# Side-chain changes in a minibinder against a MerR family regulator

The starting design was a 74-residue helical minibinder, modelled against a MerR family transcriptional regulator from Erysipelotrichales, possibly a single domain of that protein. All structures and binding effects here were computed, and only experiments could confirm them.

Target sequence: MEYTIKEVTKKYNLSASTLRYYEKEGLLPKIKKNQSNQRVYDDDDLSWLDIIMCMRKTGMTIAYIKNYIELCQEGDNTINQRYEIFLKQKEILLLQQQELEKNIETVNYKINLYKEKLLK

Starting binder sequence: GLEEALHRLGGISPAEIRRMKRVIEAQRTEDDALFALLAFLENNGVYPEDEEFFQVVIRFAKQTFRDYMRRNNQ

This is the structural model for those sequences.
């Protein structure tokens, strides 16, 4: 199935220039053009966009996602490397979670301090 | 430099450049800064179709973000 740039930008809430940047950086295969010289996207392109959006939500850089996509395109001999990418990202996220939990405890201390003052 | 190129290639005024910097500096990552700037320009009717202009916009976003992060990291 073929999709227009307007349909894709609306679906993913992306600017057209962001899609052009993804194409330029090699995250999307070379985009096809129709008989009117307009860019068209297929289901494979949307599958890559789904992956890109998911990985960005976990905090990965575009450069890191490009590396992941390249590994996917090389075939099954890179599965271990792909696994390692997500293990490392999970470690990063867990450290960020730990720091957030410390910050919440600091705020909780202040909340309890003023809660006691208000009970007087 | 990059601000002169933005004006020459895209007609971007000094006031618009200040707005672009504020958009970039509000972001947490370099990639987000670029995408926020690209969306901002598009919402203001600026579409960097020309390749040279597009590259200047990309470089401006990244350099402005990196400069901002350096100032705040002392």

The binder sat on the target through its third and fourth helices and the loop between them. Its Leu34, Phe35, Phe54 and Ile58 gathered around target Tyr21. Acidic side chains flanked this patch, with Asp31 and Asp32 pairing with target Arg56, and Glu51 with target Arg20 and Lys24.

Each variant was made from the best design so far, called the working design, and compared with it. Below, residues belong to the binder unless marked as the target's.

## Asp31Glu, Asp32Glu and Glu42Asp

With glutamate in place of both Asp31 and Asp32, and aspartate in place of Glu42, the variant was predicted to bind far worse. In helix 3, Asp31 had hydrogen-bonded to the backbone of target Ile62, and Glu42 to that of target Ala16 and Ser17. No reliable binding arrangement remained. Every charge was preserved, which suggests that side-chain length mattered somewhere among these positions.

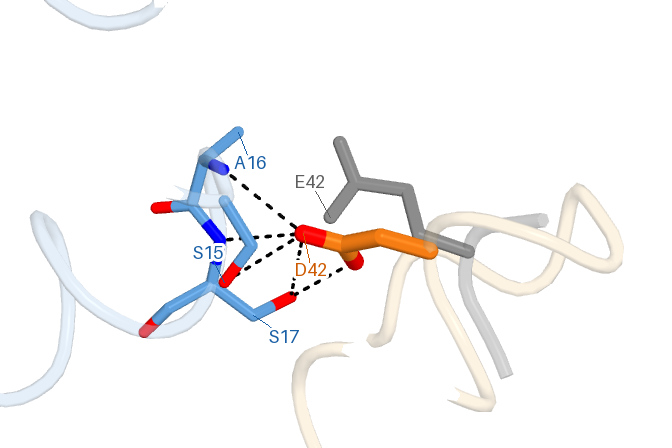
Aspartate in place of Glu42 by target Ser15, Ala16 and Ser17, with the old side chain gray, the new one orange and target residues blue. Throughout, dashed lines are the polar contacts of just the one model drawn; the text goes by what most predictions agree on, which may be fewer bonds.

## Leu38Phe

Phenylalanine in place of Leu38 had a positive predicted effect. From helix 3, leucine had rested against target Ser17, whereas the ring also reached target Thr18 and Tyr21. Phe54 gained contact with target Ser17 too. The larger, flat side chain probably filled space that leucine left open, and this variant became the working design.

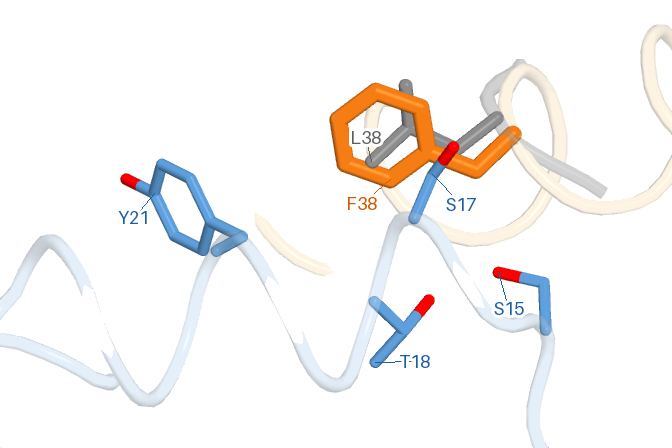
Phenylalanine in place of Leu38, with target Ser15, Ser17, Thr18 and Tyr21.

## Glu42Gln, Glu51Tyr and Phe54Glu

Glutamine in place of Glu42, tyrosine in place of Glu51 and glutamate in place of Phe54 ranked far lower, and the model could not place the binder with confidence. In helix 4, Glu51 had formed a salt bridge with target Arg20, while Phe54 lay against target Ser17, Arg20 and Tyr21. Removing that bridge, putting a charge at a packing site or neutralizing Glu42 could each have contributed.

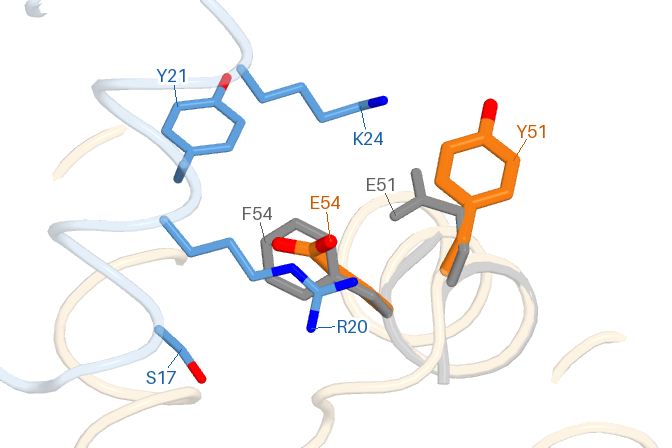
Glutamate in place of Phe54 and tyrosine in place of Glu51, laid onto the earlier pose by target Ser17, Arg20, Tyr21 and Lys24.

## Asp32Glu, Ala39Ile and Lys62Arg

The modelled interaction got weaker with glutamate in place of Asp32, isoleucine in place of Ala39 and arginine in place of Lys62. Yet position 32 still paired with target Arg56, position 39 still grazed target Ser15, and position 62 still hydrogen-bonded to target Tyr21. The contacts did not explain the decline.

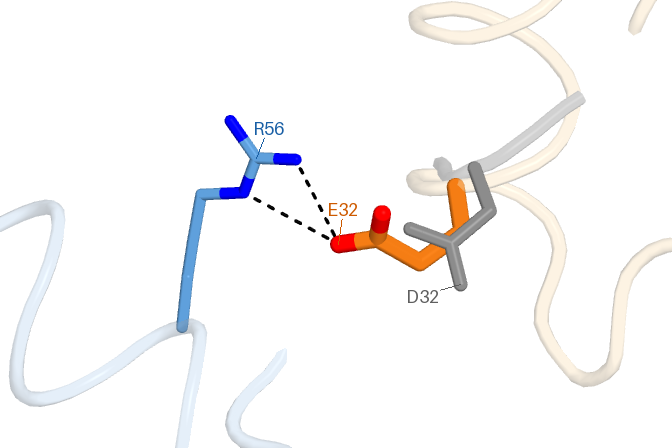
Glutamate in place of Asp32, with target Arg56.

## Glu49Asp

Aspartate in place of Glu49 was predicted to be neutral and was not kept. This loop residue hydrogen-bonded to target Arg20 through its own backbone, which a shorter side chain could leave undisturbed.

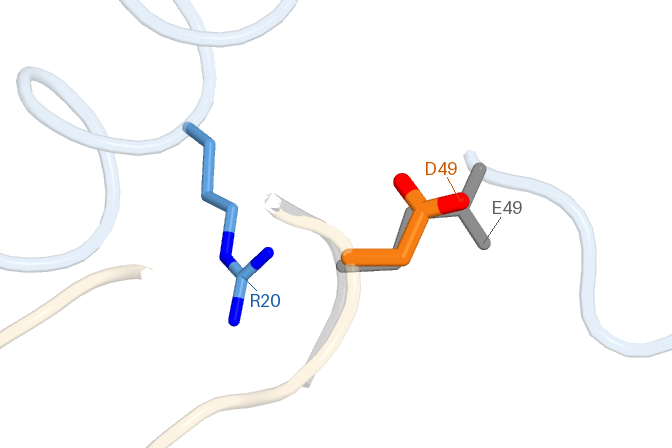
Aspartate in place of Glu49, with target Arg20.

## Phe35Ile, Glu49Asp and Gln55Glu

Isoleucine in place of Phe35, aspartate in place of Glu49 and glutamate in place of Gln55 were together predicted to be beneficial. In helix 4, Gln55 had only brushed target Lys24, but the negatively charged glutamate formed a salt bridge with it. Asp49 retained the backbone bond. Phe35 had packed against target Thr18, Tyr21, Tyr22, Arg56 and Ile62, while the smaller isoleucine kept only Thr18.

The new bridge is a plausible source of the gain, although neither Glu55 nor Ile35 was tested alone. All three changes entered the working design.

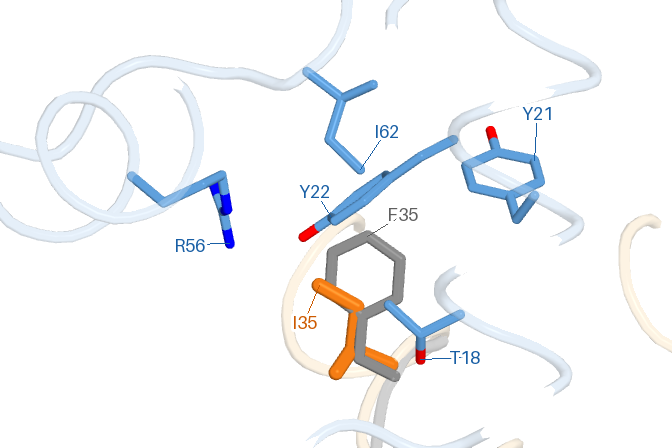
Isoleucine in place of Phe35, with target Thr18, Tyr21, Tyr22, Arg56 and Ile62.

## Asn43Gln, Asp50Glu and Arg59Gln

Glutamine in place of both Asn43 and Arg59, with glutamate in place of Asp50, ranked about level and was set aside. Positions 43 and 59, in helices 3 and 4, made no lasting target contact before or after. Loop position 50 only skimmed target Arg20 with either acid.

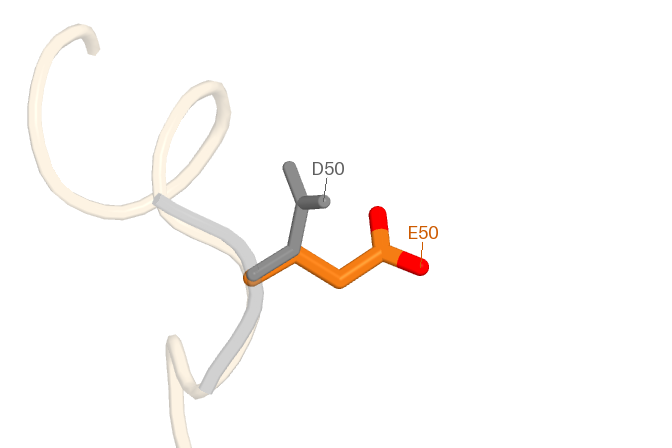
Glutamate in place of Asp50, with no target residue close enough to draw.

## Leu34Val, Phe54Tyr and Ile58Thr

Valine in place of Leu34, tyrosine in place of Phe54 and threonine in place of Ile58 had a strongly negative predicted effect. Val34 still touched target Tyr21, Tyr54 added a hydrogen bond to that residue's backbone, and Ile35 gained target Tyr22. However, Ile58 had packed against target Tyr21 and Lys24, and the smaller, polar threonine hardly reached Tyr21. Phe38 also lost target Thr18 and Tyr21, and Lys62 lost its hydrogen bond. Looser packing around target Tyr21 apparently outweighed the additions.

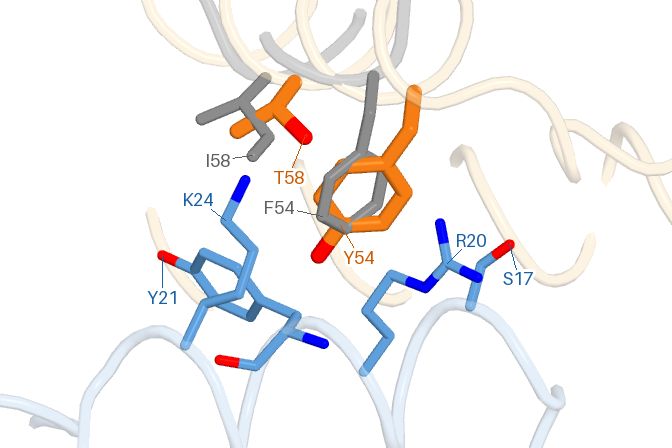
Tyrosine in place of Phe54 and threonine in place of Ile58, with target Ser17, Arg20, Tyr21 and Lys24.

## Phe38Thr

With threonine in place of Phe38, the modelled interaction got much weaker. Threonine stayed against target Ser17 and hydrogen-bonded to target Thr18, but gave up the ring's packing on target Thr18 and Tyr21. The bond from Lys62 to target Tyr21 disappeared as well. Taken with the leucine result, this suggests that the site rewards nonpolar bulk more than a hydrogen bond.

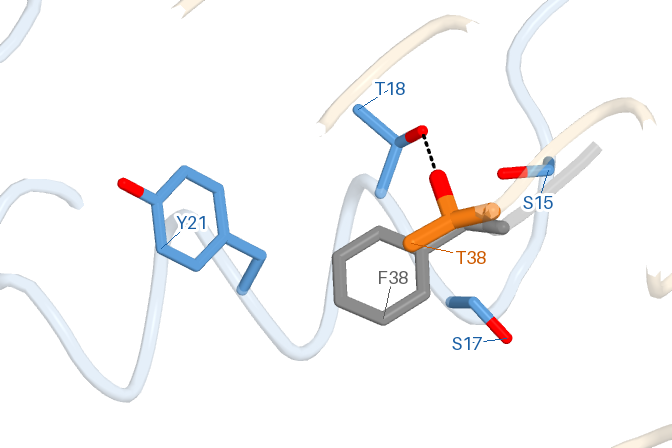
Threonine in place of Phe38, with target Ser15, Ser17, Thr18 and Tyr21.

## Glu3Asp, Asn44Gln and Arg59Gln

Aspartate in place of Glu3 and glutamine in place of both Asn44 and Arg59 made little predicted difference, so the working design stood. These positions, in helices 1, 3 and 4, had no persistent target contact in either form.

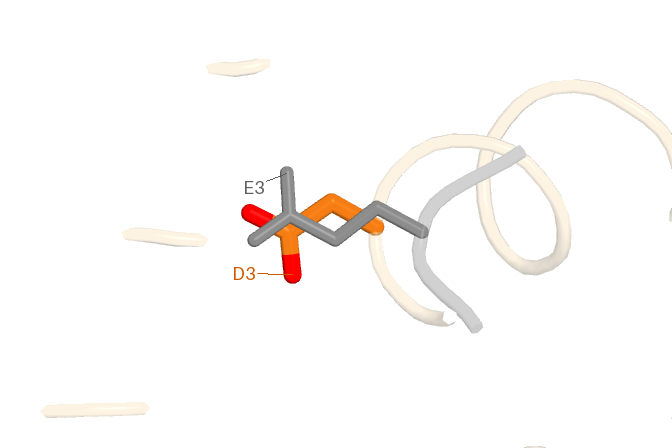
Aspartate in place of Glu3, with no target residue near enough to show.

## Ile35Ser, Phe54Tyr and Glu55Gln

Serine in place of Ile35, tyrosine in place of Phe54 and glutamine in place of Glu55 were predicted to be strongly deleterious. Serine traded packing on target Thr18 for glancing contact with it and target Tyr22, while uncharged Gln55 lost the bridge to target Lys24. Tyr54 again bonded to the backbone of target Tyr21, but no longer packed against that residue or target Ser17. Asp49 also lost its bond to target Arg20, and Ile58 its contact with target Lys24. The damage was widespread and could not be assigned to one change.

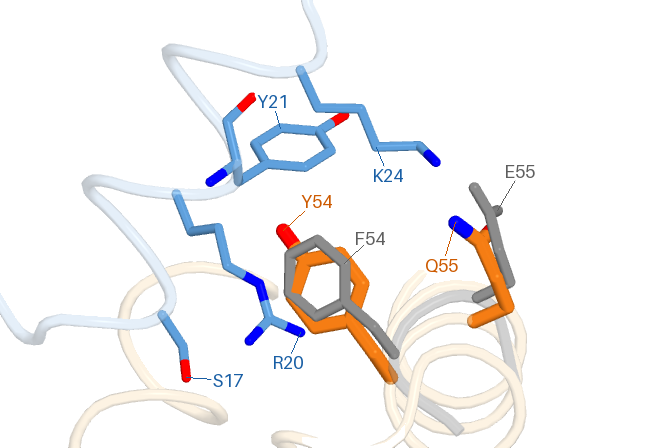
Tyrosine in place of Phe54 and glutamine in place of Glu55, with target Ser17, Arg20, Tyr21 and Lys24.

## Leu34Ser, Glu42Gln and Glu51Arg

A variant with serine in place of Leu34, glutamine in place of Glu42 and arginine in place of Glu51 ranked far lower and had no dependable docking position. Leu34 had covered target Tyr21, Glu42 had bonded to the backbone of target Ala16, and Glu51 had bridged target Arg20 and Lys24. Arginine would probably repel those basic residues, and serine would offer less packing surface.

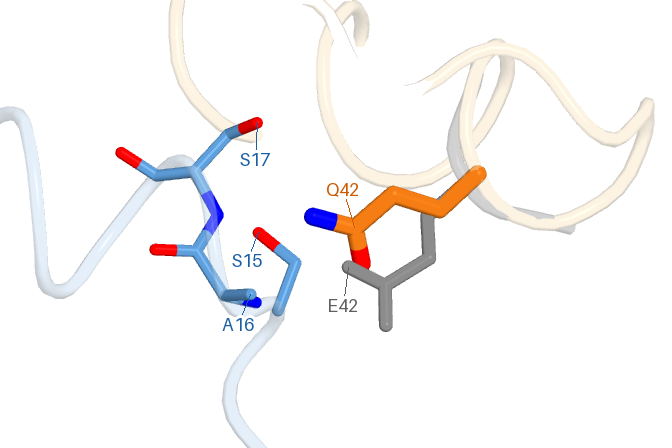
Glutamine in place of Glu42, laid onto the earlier pose by target Ser15, Ala16 and Ser17.

## Asp31Ile, Glu51Trp and Glu55Asp

Isoleucine in place of Asp31, tryptophan in place of Glu51 and aspartate in place of Glu55 were predicted to bind far worse, leaving the binder's placement uncertain. Isoleucine and tryptophan cannot form the salt bridges that had held target Arg56, Arg20 and Lys24, and the shorter Asp55 may have struggled to reach target Lys24. Charge pairing probably suffered on both flanks.

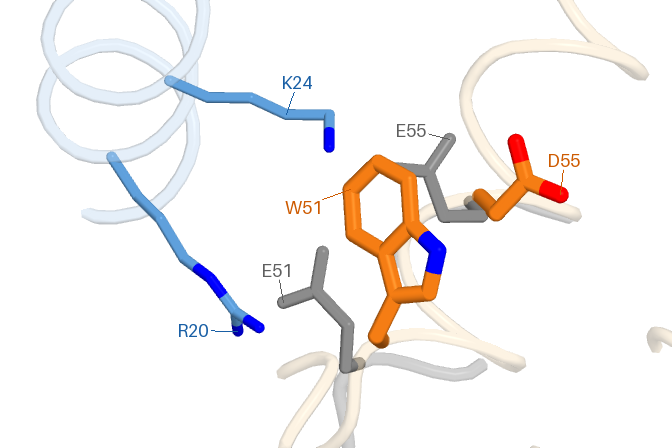
Tryptophan in place of Glu51 and aspartate in place of Glu55, laid onto the earlier pose by target Arg20 and Lys24.

## Asp50Glu

On its own, glutamate in place of Asp50 was predicted to be neutral and was not adopted. The longer acid still made only marginal contact with target Arg20.

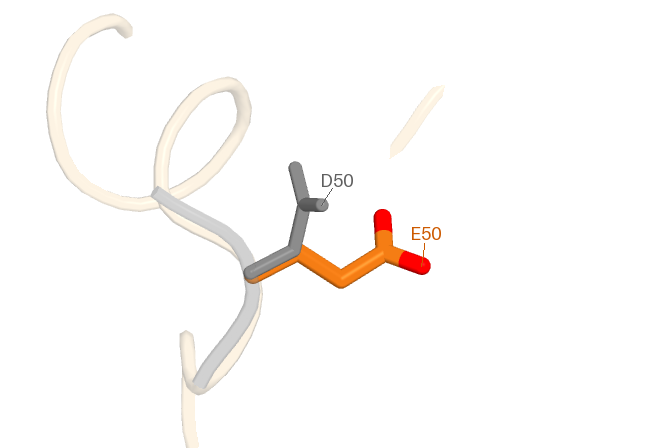
Glutamate in place of Asp50, with no target residue within drawing range.

## Arg28Lys

Lysine in place of Arg28 left the ranking essentially unchanged and was dropped. Neither basic side chain engaged the target steadily from this loop.

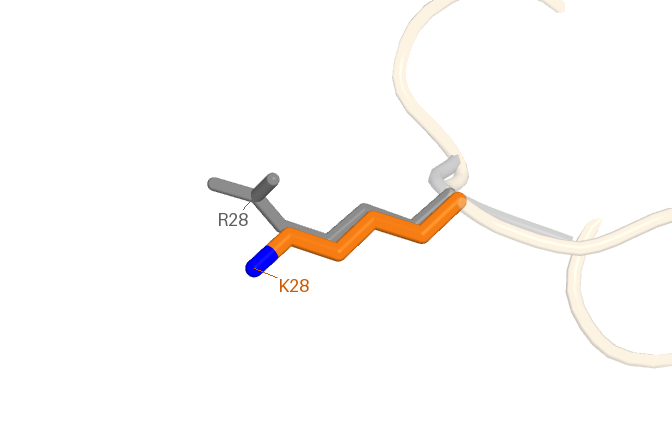
Lysine in place of Arg28, with no target residue close enough to draw.

## Asp32Tyr, Glu42Leu and Pro48Glu

The predicted effect of tyrosine in place of Asp32, leucine in place of Glu42 and glutamate in place of Pro48 was strongly negative, and no convincing complex emerged. Tyrosine removed a charge that had paired with target Arg56, and leucine's side chain cannot hydrogen-bond to target Ala16. Losing the rigid proline may also have loosened the loop whose backbone bound target Arg20.

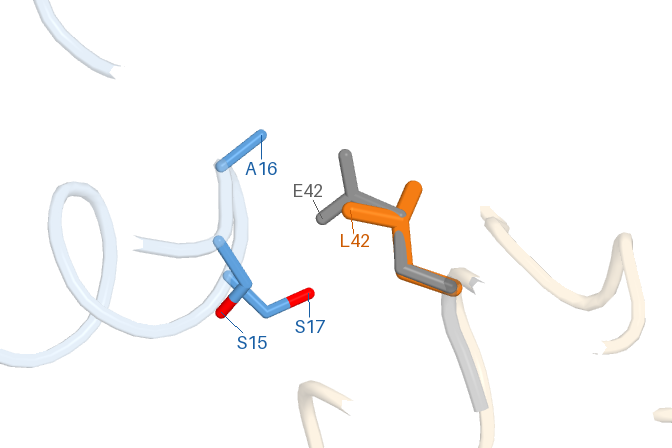
Leucine in place of Glu42, laid onto the earlier pose by target Ser15, Ala16 and Ser17.

## Ile35Val, Glu42Leu and Phe54Val

Valine in place of both Ile35 and Phe54, with leucine in place of Glu42, ranked far lower and gave no trustworthy binding mode. The valines offered less surface where Ile35 had met target Thr18 and Phe54 had spanned target Ser17, Arg20, Tyr21 and Lys24. Reduced packing and the loss of the polar group at position 42 could both have mattered.

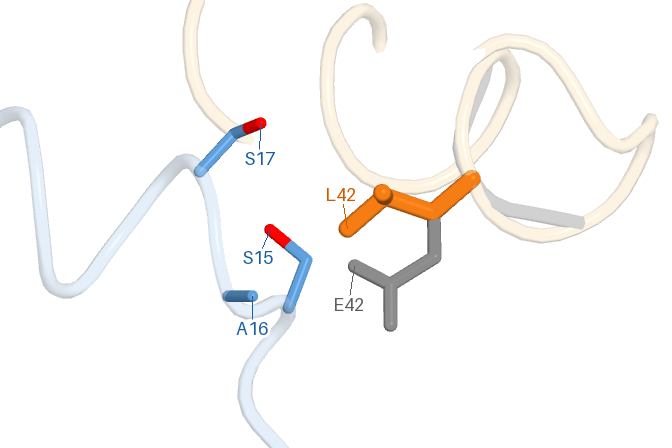
Leucine in place of Glu42, overlaid on the earlier pose beside target Ser15, Ala16 and Ser17.

## What the predictions favor for this target

The best design carried isoleucine in place of Phe35, phenylalanine in place of Leu38, aspartate in place of Glu49 and glutamate in place of Gln55. It ranked far higher than the start, with a confidently predicted interface.

Final binder sequence: GLEEALHRLGGISPAEIRRMKRVIEAQRTEDDALIALFAFLENNGVYPDDEEFFEVVIRFAKQTFRDYMRRNNQ

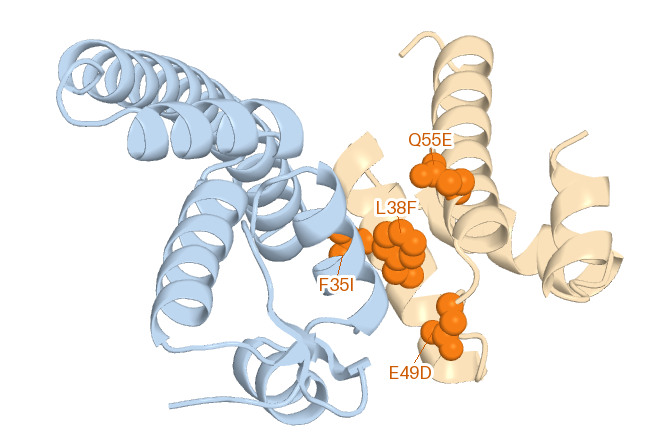
The final complex, with the target pale blue, the binder pale orange and side chains that differ from the start as orange spheres.

The predictions favored a nonpolar center of Leu34, Phe38, Phe54 and Ile58 around target Tyr21, with Ile35 against target Thr18 and Lys62 hydrogen-bonding to target Tyr21. The clearest evidence was for an aromatic ring at position 38, where single changes isolated the effect.

Around that center they favored acids: Asp31 and Asp32 for target Arg56, Glu51 for target Arg20 and Lys24, and Glu55 for target Lys24. Glu42 bonded to the backbone of target Ala16, and the backbone of Pro48 and Asp49 held target Arg20. Every variant that altered Asp31, Glu42 or Glu51 lost its reliable placement, though always with other changes present.

Conservative changes at position 49 or outside the interface made little difference. The predictions argued against removing or reversing the flanking charges, and against giving up central packing for small or polar side chains, even when a new hydrogen bond came with the exchange.